# Editing an antibody against an EthD domain

A glutamate at the end of a helix, with leucines and a lysine close by, marks a largely helical site on an EthD domain-containing protein from Pleosporales. The binder was an antibody Fv. All structures and binding effects below were computed, not measured.

Target: MGELSSLPCIRVQLCLKKKDEVTDDFFHNYWKGNHVNLALENKNFVDCVIRYNQFHTSPRFKQAAGDFKIPVLEYDRIAEVWVKDIESWQSVVTDPTFVKAIAKDEDNFIKAPIHIMLGYDNTVICEAFNES

Starting design: VH: DVQLQESGPSLVKPSQTLSLTCSVTGDVRYAGSLSWIRKFPGNRLEYMGYVDADGDTNYNPSLKSRISITRDTSKNQYYLDLNSVTTEDTATYYCANLFYGYWGQGTLVTVSA VL: DIVLTQSPATLSVTPGNSVSLSCRASQSVDTDLHWYQQKSHESPRLLIKYEDILESGIPSRFRGRGRGTRFRLSINSVETEDFGMYFCQQRSPHSVTFGGGTKLEIK

Co-folded model of the target and the binder:
């Protein structure tokens, strides 16, 4: 085994709810556009983050998830980043430029509090989905 | 580091379309969204618009009927088209990433019969 | 639609003296206010981002402060390389605007 294959990336999930007064269309467009731009245009974020993914759900998906007869999470979006270690991510989230940009942006459309999960991936099946 | 460079004609006739290219070299991870800004004679800066990483655009409302900003990620190039120009569009045109503070050298475009 | 008003339009100063440039927003931008310098025949140069964060490589004699609608850029002990135009900029969702600029010139 190579050394890289034995070192798992840390996956950070930030679970978000939209503010009640914000429409789903506004939240979708704003989060996908402006929020992504703030993150991608921060050097510390770009240097730290190996992969950045936005998970989107909708009333249609929440209804379909309910048909599986398992309790459905009530978040509207999940922001996901993969980083090499927790310390690197801490340096991003404490960067004054990132904090000033993100705090203002979150106040526009995200309902507090944001919930977090930290962990790592164990990818078991990938090839059918990953077409490069 | 990222380098930005504008290219295109320096002289355009009224009613024509002004077309400029911004070429991005260096570490393209920091290219981000790309804005076009122009400086008029008299040193006034005007934001024209940007295109983001997803290809979505935002335009200055005063230009929205005449402007198009596009990108080609395979070439790391961004394009500005400004339709139906007049002499009032004479300016130095810049491409920039406003968040990282990277700016091209600027290119003077004169609109003249 | 946020209008940024800079004053004065022109500021004459002897090198070594200190100056303060003003930028006022028509509505609150919180701390999302940035400062640029543009010298003759050069591209704009980002000095200060998000009200008071000094960009890497910018001399510490530059200082920003403000919040909401009123902002200032201070330059302590102006040096000859500081002469030129200064612009404030805001970036609200779906809007980017620049102030009209302040020309800093030798007295």
């Amino acid at each position: 085994m190579g050394e890289l294959s034995s070192l798992p990336c840390i996956r950070v999930q930030l679970c978000l709810k939209k503010k009640d007064e914000v429409t789903d269309d506004f939240f979708h467009n704003y989060w996908k556009g402006n929020h992504v731009n703030l993150a991608l245009e921060n050097k510390n974020f770009v240097d730290c983050v190996i992969r950045y993914n936005q998970f989107h759900t909708s009333p249609r998906f929440k209804q379909a998830a309910g048909d599986f007869k398992i309790p459905v999470l009530e978040y509207d979006r999940i922001a996901e980043v993969w980083v090499k270690d927790i310390e690197s991510w801490q340096s991003v989230v404490t960067d004054p430029t990132f904090v000033k940009a993100i705090a203002k942006d979150e106040d526009n459309f995200i309902k507090a509090p944001i919930h977090i999960m930290l962990g790592y991936d164990n990818t078991v099946i990938c090839e059918a989905f990953n077409e490069s | 580091d990222v380098q930005l460079q504008e290219s295109g004609p320096s002289l355009v006739k009224p009613s024509q379309t002004l077309s400029l290219t911004c070429s991005v070299t260096g570490d393209v991870r920091y290219a981000g969204s790309l804005s076009w800004i122009r400086k008029f004679p008299g040193n006034r800066l005007e934001y024209m618009g940007y295109v983001d990483a997803d290809g979505d655009t935002n335009y200055n409302p005063s230009l929205k009927s005449r402007i198009s900003i596009t990108r080609d990620t395979s070439k790391n190039q961004y394009y500005l088209d400004l339709n139906s120009v007049t002499t009032e569009d004479t300016a130095t045109y810049y491409c920039a990433n406003l968040f990282y503070g990277y700016w091209g050298q600027g290119t003077l475009v004169t609109v003249s019969a | 639609d946020i209008v940024l008003t800079q004053s004065p339009a022109t500021l004459s100063v002897t090198p070594g003296n200190s100056v303060s440039l003003s930028c006022r927003a028509s509505q609150s931008v919180d701390t999302d206010l940035h400062w640029y310098q543009q010298k003759s025949h050069e591209s704009p140069r980002l000095l200060i981002k998000y009200e008071d964060i000094l960009e890497s490589g910018i001399p510490s004699r530059f200082r920003g402060r403000g919040r909401g609608t009123r902002f200032r850029l201070s330059i302590n002990s102006v040096e000859t390389e500081d002469f030129g135009m200064y612009f404030c900029q805001q970036r609200s969702p779906h809007s980017v605007t620049f102030g009209g600029g302040t020309k800093l010139e030798i007295k």

Binder residues carry the prefix H: (heavy) or L: (light) and are numbered sequentially along each chain. Target residues have no prefix. Initially, the heavy chain met the stretch from L38 to D47, while the light chain reached Y30 and the helix from P96 to K104.

## H:33 S to Y and L:93 P to L

The first candidate combined S to Y at position H:33 (CDR-H1) with P to L at position L:93 (CDR-L3), and ranked worse than the start. The serine had hydrogen-bonded to E41 and the proline had rested against Y30. The candidate could not be placed reliably on the target, leaving the cause unclear.

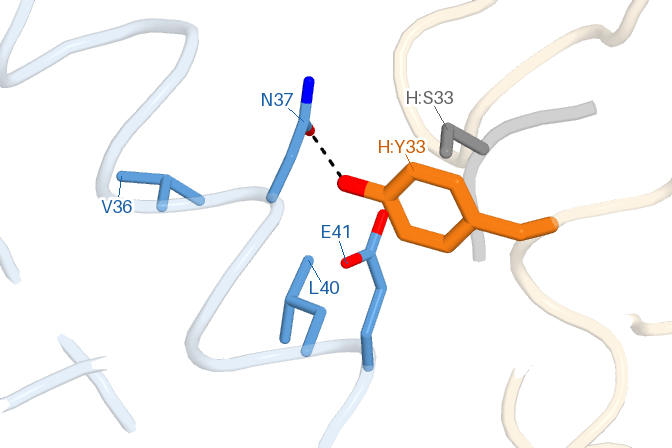
S to Y at H:33 beside N37 and E41, with the old side chain gray, the new one orange and target residues blue. Dashes in these pictures mark polar contacts in a single prediction; a bond that most other predictions lack is treated as absent in the text.

## H:53 A to Y and H:99 F to M

Together, A to Y at position H:53 (CDR-H2) and F to M at position H:99 (CDR-H3) were predicted to be advantageous. Where alanine had only grazed L40, tyrosine covered V36 and L40 and hydrogen-bonded to the K32 backbone. Methionine kept the contact with E41 but lost L38, and H:D54 gained a salt bridge to K32. The individual contributions were not separated, and both edits were carried forward.

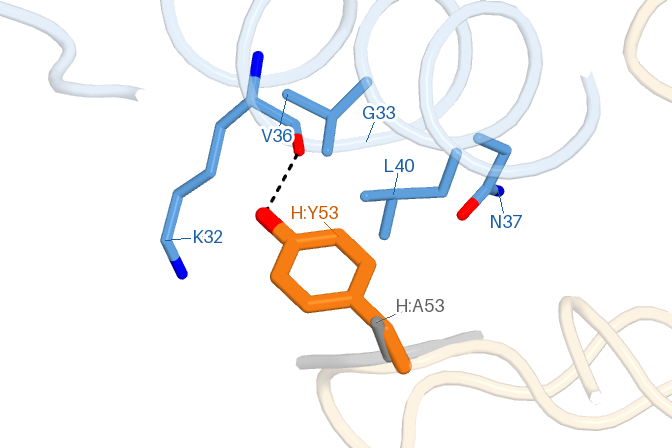
A to Y at H:53 beside K32, V36 and L40.

## H:52 D to K and L:52 D to F

The design ranked worse with D to K at position H:52 (CDR-H2) and D to F at position L:52 (CDR-L2). Lysine still touched N37 but lost the hydrogen bond, while phenylalanine replaced a salt bridge to K100 with simple packing. The H:D54 bridge also disappeared. Either edit could have been responsible.

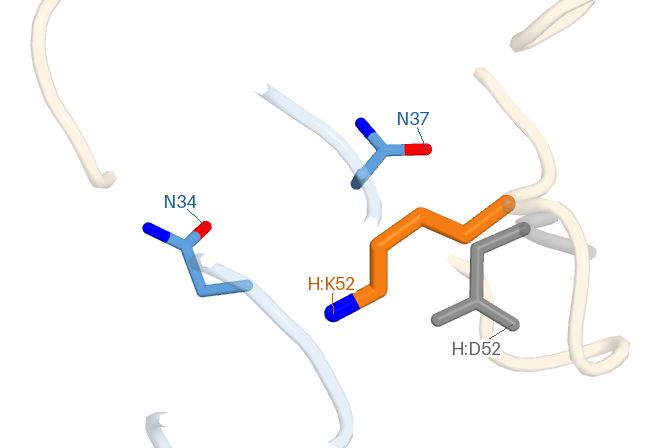
D to K at H:52 beside N34 and N37.

## H:100 Y to R

Y to R at position H:100 (CDR-H3) was expected to hurt. Tyrosine had lain along L40 through K43, hydrogen-bonding to the L40 backbone. Arginine touched only E41, without forming a salt bridge. A flexible, charged side chain apparently covered this surface less well than a ring.

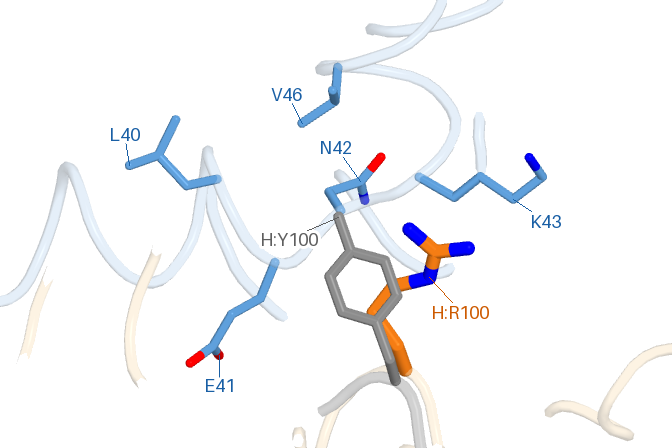
Y to R at H:100 beside L40, E41, N42 and K43.

## L:93 P to H

P to H at position L:93 left the ranking about level, and proline stayed. Histidine gave up the packing on Y30 and found no lasting partner, while L:D30 gained contact with K104. The proline's contact therefore seemed dispensable.

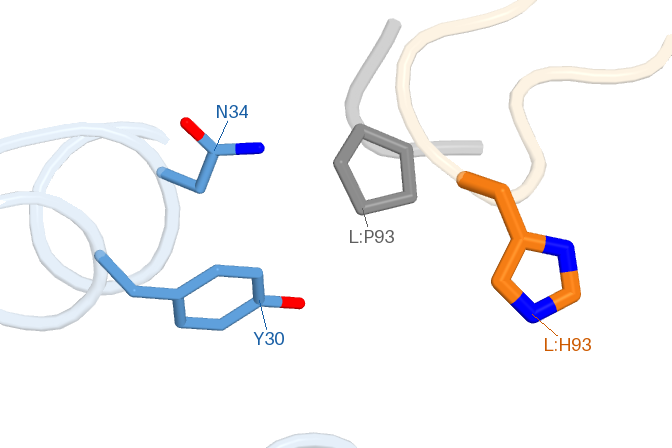
P to H at L:93 beside Y30 and N34.

## H:53 Y to W

Y to W at position H:53 was predicted to be tolerated, without improving on the best design so far. Tryptophan reproduced both the packing on V36 and L40 and the bond to the K32 backbone. Its ring NH, like tyrosine's hydroxyl, can donate a hydrogen bond, which plausibly made the two interchangeable.

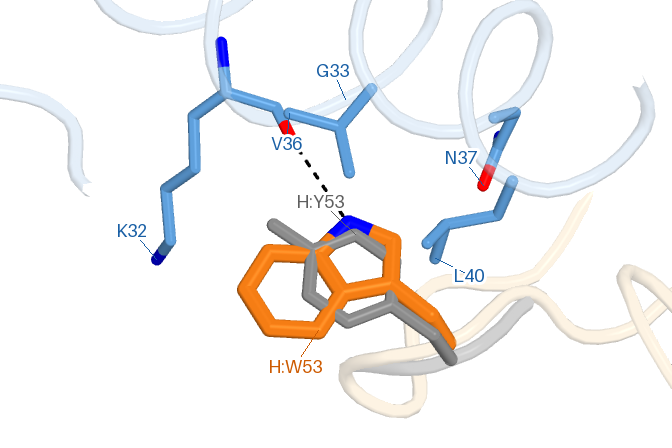
Y to W at H:53 beside K32, V36 and L40.

## H:33 S to L

With S to L at position H:33, the candidate ranked better and became the best design so far. Serine's hydrogen bonds to E41 gave way to leucine packing against N37 and E41. Elsewhere, L:R91 gained a hydrogen bond to N34, while packing of H:Y100 on L40 and L:K49 on T97 lapsed. Polar residues also have carbon surfaces, and covering these may have been worth more than bonds that compete with water.

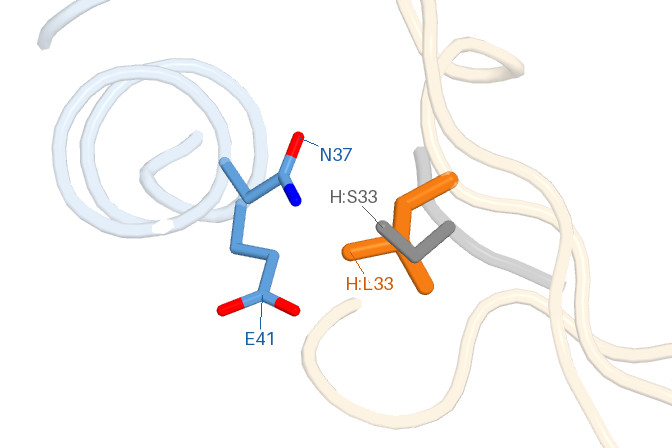
S to L at H:33 beside N37 and E41.

## H:100 Y to L

Y to L at position H:100 made little predicted difference and was not retained. Leucine lost the bond to the L40 backbone but still lay against E41, N42 and K43, suggesting that coverage mattered more than the hydroxyl.

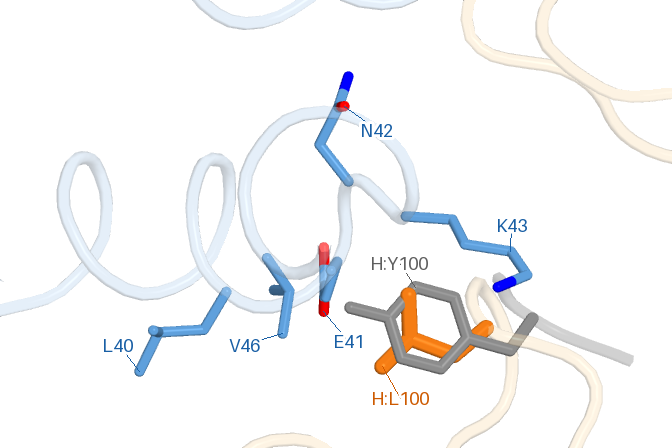
Y to L at H:100 beside E41, N42 and K43.

## H:30 Y to K and L:31 T to D

The pairing of Y to K at position H:30 (CDR-H1) and T to D at position L:31 (CDR-L1) was predicted to bind far worse. Lysine formed a salt bridge with D47, and aspartate, replacing a threonine that merely brushed K100, formed one with K104. However, tyrosine's packing on K43, V46 and D47 was gone. The lysine also sat near K43, and H:D27 near D47. Lost packing and like-charge repulsion probably outweighed the new bridges, though neither edit was tested alone.

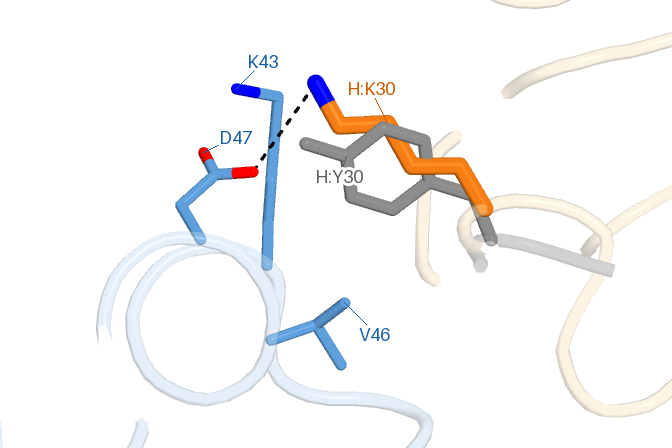
Y to K at H:30 beside K43, V46 and D47.

## H:53 Y to F

Y to F at position H:53 ranked worse. The ring still covered V36 and L40, but without a hydroxyl it could not bond to the K32 backbone, and the neighboring H:D54 salt bridge was lost too. Packing alone seemed insufficient here.

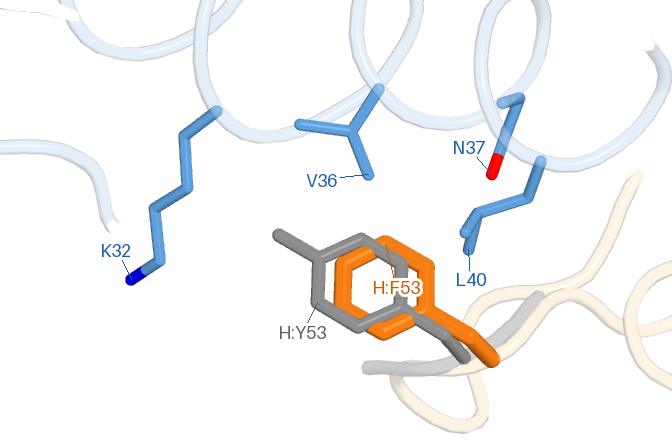
Y to F at H:53 beside K32, V36 and L40.

## H:53 Y to Q

The model predicted Y to Q at position H:53 to be damaging. Glutamine retained only the L40 contact, reaching neither V36 nor the K32 backbone. Read with the tryptophan and phenylalanine results, this suggested a need for a ring and a hydrogen-bond donor together.

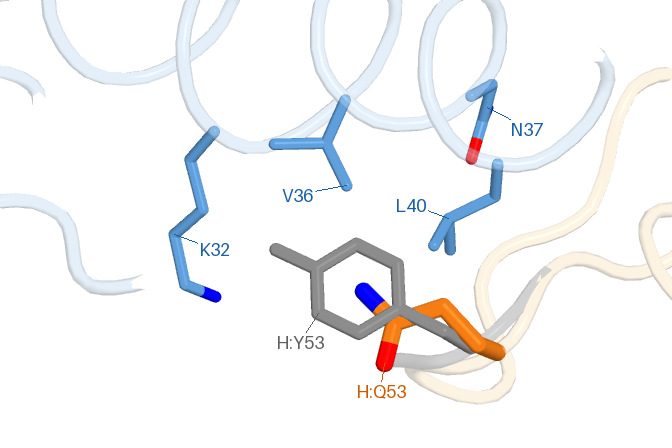
Y to Q at H:53 beside K32, V36 and L40.

## L:93 P to F

After P to F at position L:93, the ranking was essentially unchanged, so proline remained. Phenylalanine kept the Y30 contact and exchanged N34 for N108. As with histidine, rearranging contacts here appeared to matter little.

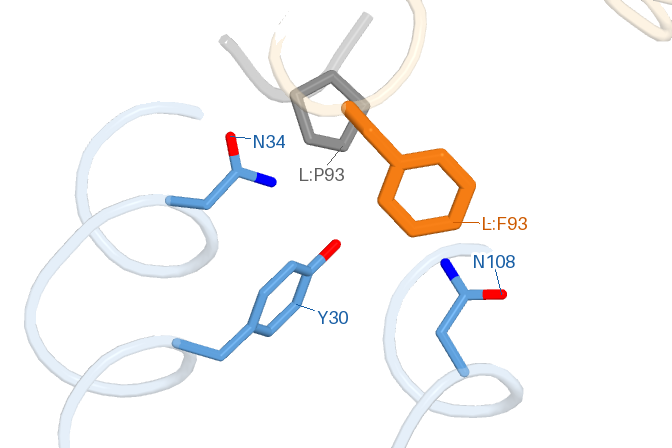
P to F at L:93 beside Y30, N34 and N108.

## H:100 Y to F

Y to F at position H:100 was predicted to be neutral and was not adopted. Phenylalanine lost the L40 backbone bond, kept the packing from E41 to K43 and also reached V46. The same loss of a hydroxyl that had been costly at H:53 was tolerated here.

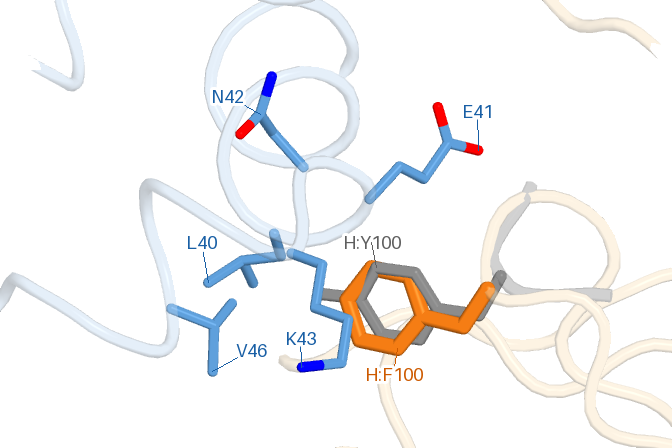
Y to F at H:100 beside E41, N42, K43 and V46.

## H:100 Y to D

The candidate carrying Y to D at position H:100 ranked far worse. Aspartate touched K43 and hydrogen-bonded to its backbone, but abandoned L40, E41 and N42. Both charged replacements had thus covered less of the target and fared worse, and this one may also have been repelled by E41.

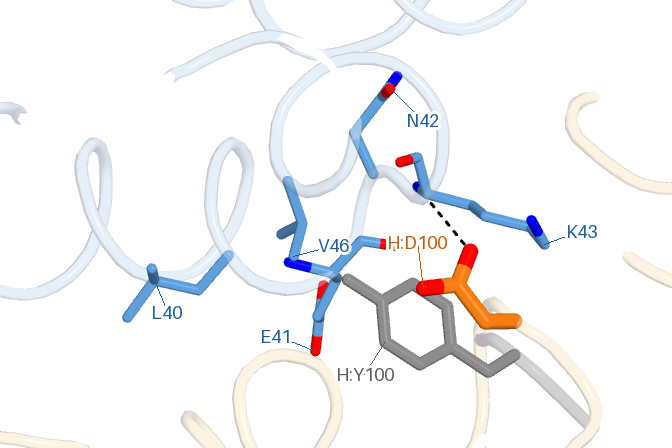
Y to D at H:100 beside E41, N42 and K43.

## H:29 R to G

R to G at position H:29 (CDR-H1) was predicted to weaken binding. Arginine, originally paired with D47, by now packed on V46 and hydrogen-bonded to its backbone. Glycine made no stable contact and may also have loosened the loop.

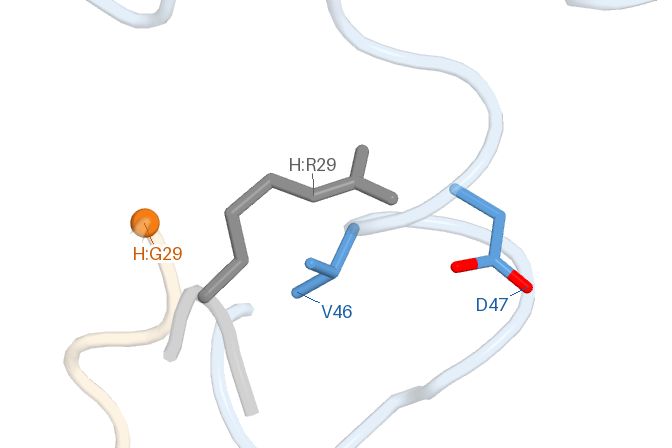
R to G at H:29 beside V46 and D47.

## H:100 Y to L and L:91 R to K

Combining Y to L at position H:100 with R to K at position L:91 (CDR-L3) ranked about the same, and neither edit was kept. Leucine again covered E41 through K43. Lysine lost arginine's contacts with N34 and L38 but preserved the E41 salt bridge. Since leucine alone had been neutral, either positive side chain seemed adequate at L:91.

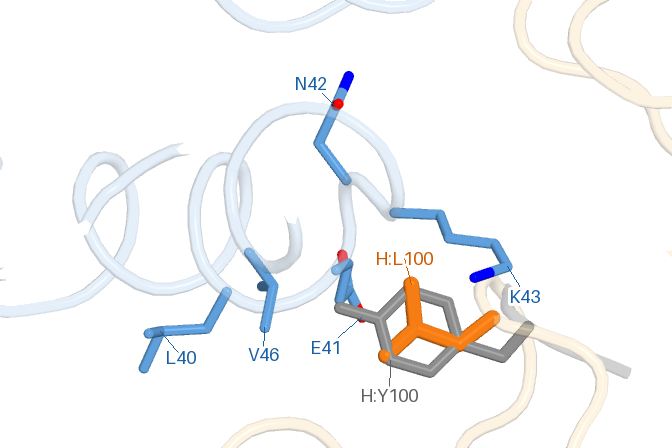
Y to L at H:100 beside L40, E41, N42 and K43.

## L:50 Y to V and L:53 I to Y

In CDR-L2, Y to V at position L:50 with I to Y at position L:53 was expected to hurt greatly. Valine touched T97 and K100, but the A101 contact and the backbone hydrogen bond to K100 were lost. The new tyrosine kept T97 and lost P96. The loop apparently fitted this helix less well, though the blame could not be divided.

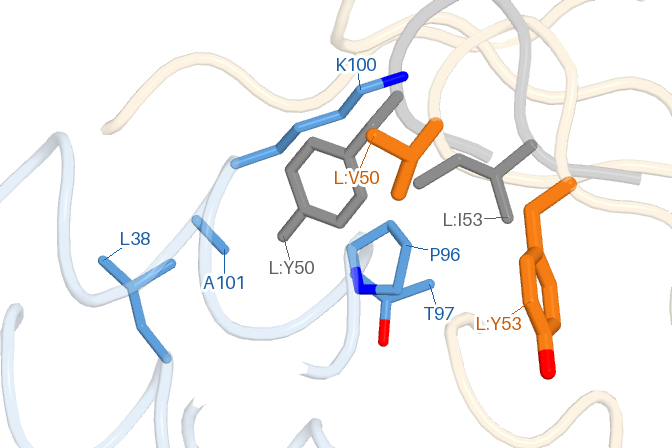
Y to V at L:50 and I to Y at L:53 beside P96, T97, K100 and A101.

## The resulting design

The overall best carried S to L at H:33, A to Y at H:53 and F to M at H:99. It ranked far better than the start, with moderate confidence in its predicted interface.

Final design: VH: DVQLQESGPSLVKPSQTLSLTCSVTGDVRYAGLLSWIRKFPGNRLEYMGYVDYDGDTNYNPSLKSRISITRDTSKNQYYLDLNSVTTEDTATYYCANLMYGYWGQGTLVTVSA VL: DIVLTQSPATLSVTPGNSVSLSCRASQSVDTDLHWYQQKSHESPRLLIKYEDILESGIPSRFRGRGRGTRFRLSINSVETEDFGMYFCQQRSPHSVTFGGGTKLEIK

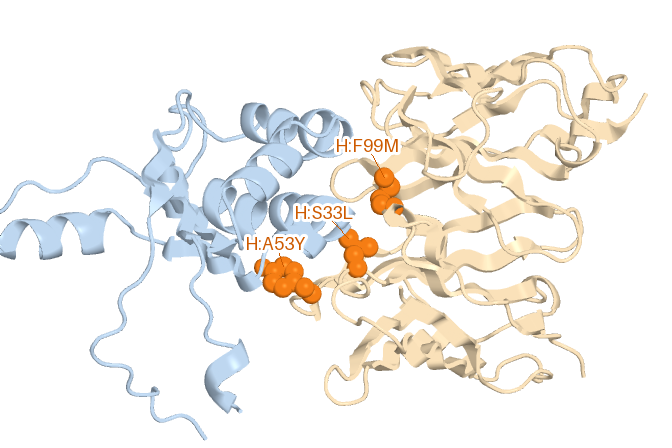
The whole final complex, with the target pale blue, the binder pale orange and side chains differing from the start as orange spheres.

## What this target wants

The predictions favored a hydrogen-bond-donating aromatic residue, Y or W, at H:53, covering V36 and L40 while reaching the K32 backbone. They preferred leucine to serine at H:33, against N37 and E41. H:100 did best with a sizeable uncharged side chain, Y, F or L, across E41 to K43, and H:29 preferred arginine to glycine beside V46. R or K served at L:91 opposite E41, while L:93 accepted P, H or F.

Evidence from paired edits, which was less direct, favored keeping H:Y30 on K43, V46 and D47, H:M99 on E41, H:D52 at N37, and L:Y50, L:D52 and L:I53 along the K100 helix. The predictions argued against charge at H:100, against removing either the ring or the donor at H:53, and against trading broad packing for salt bridges beside like charges.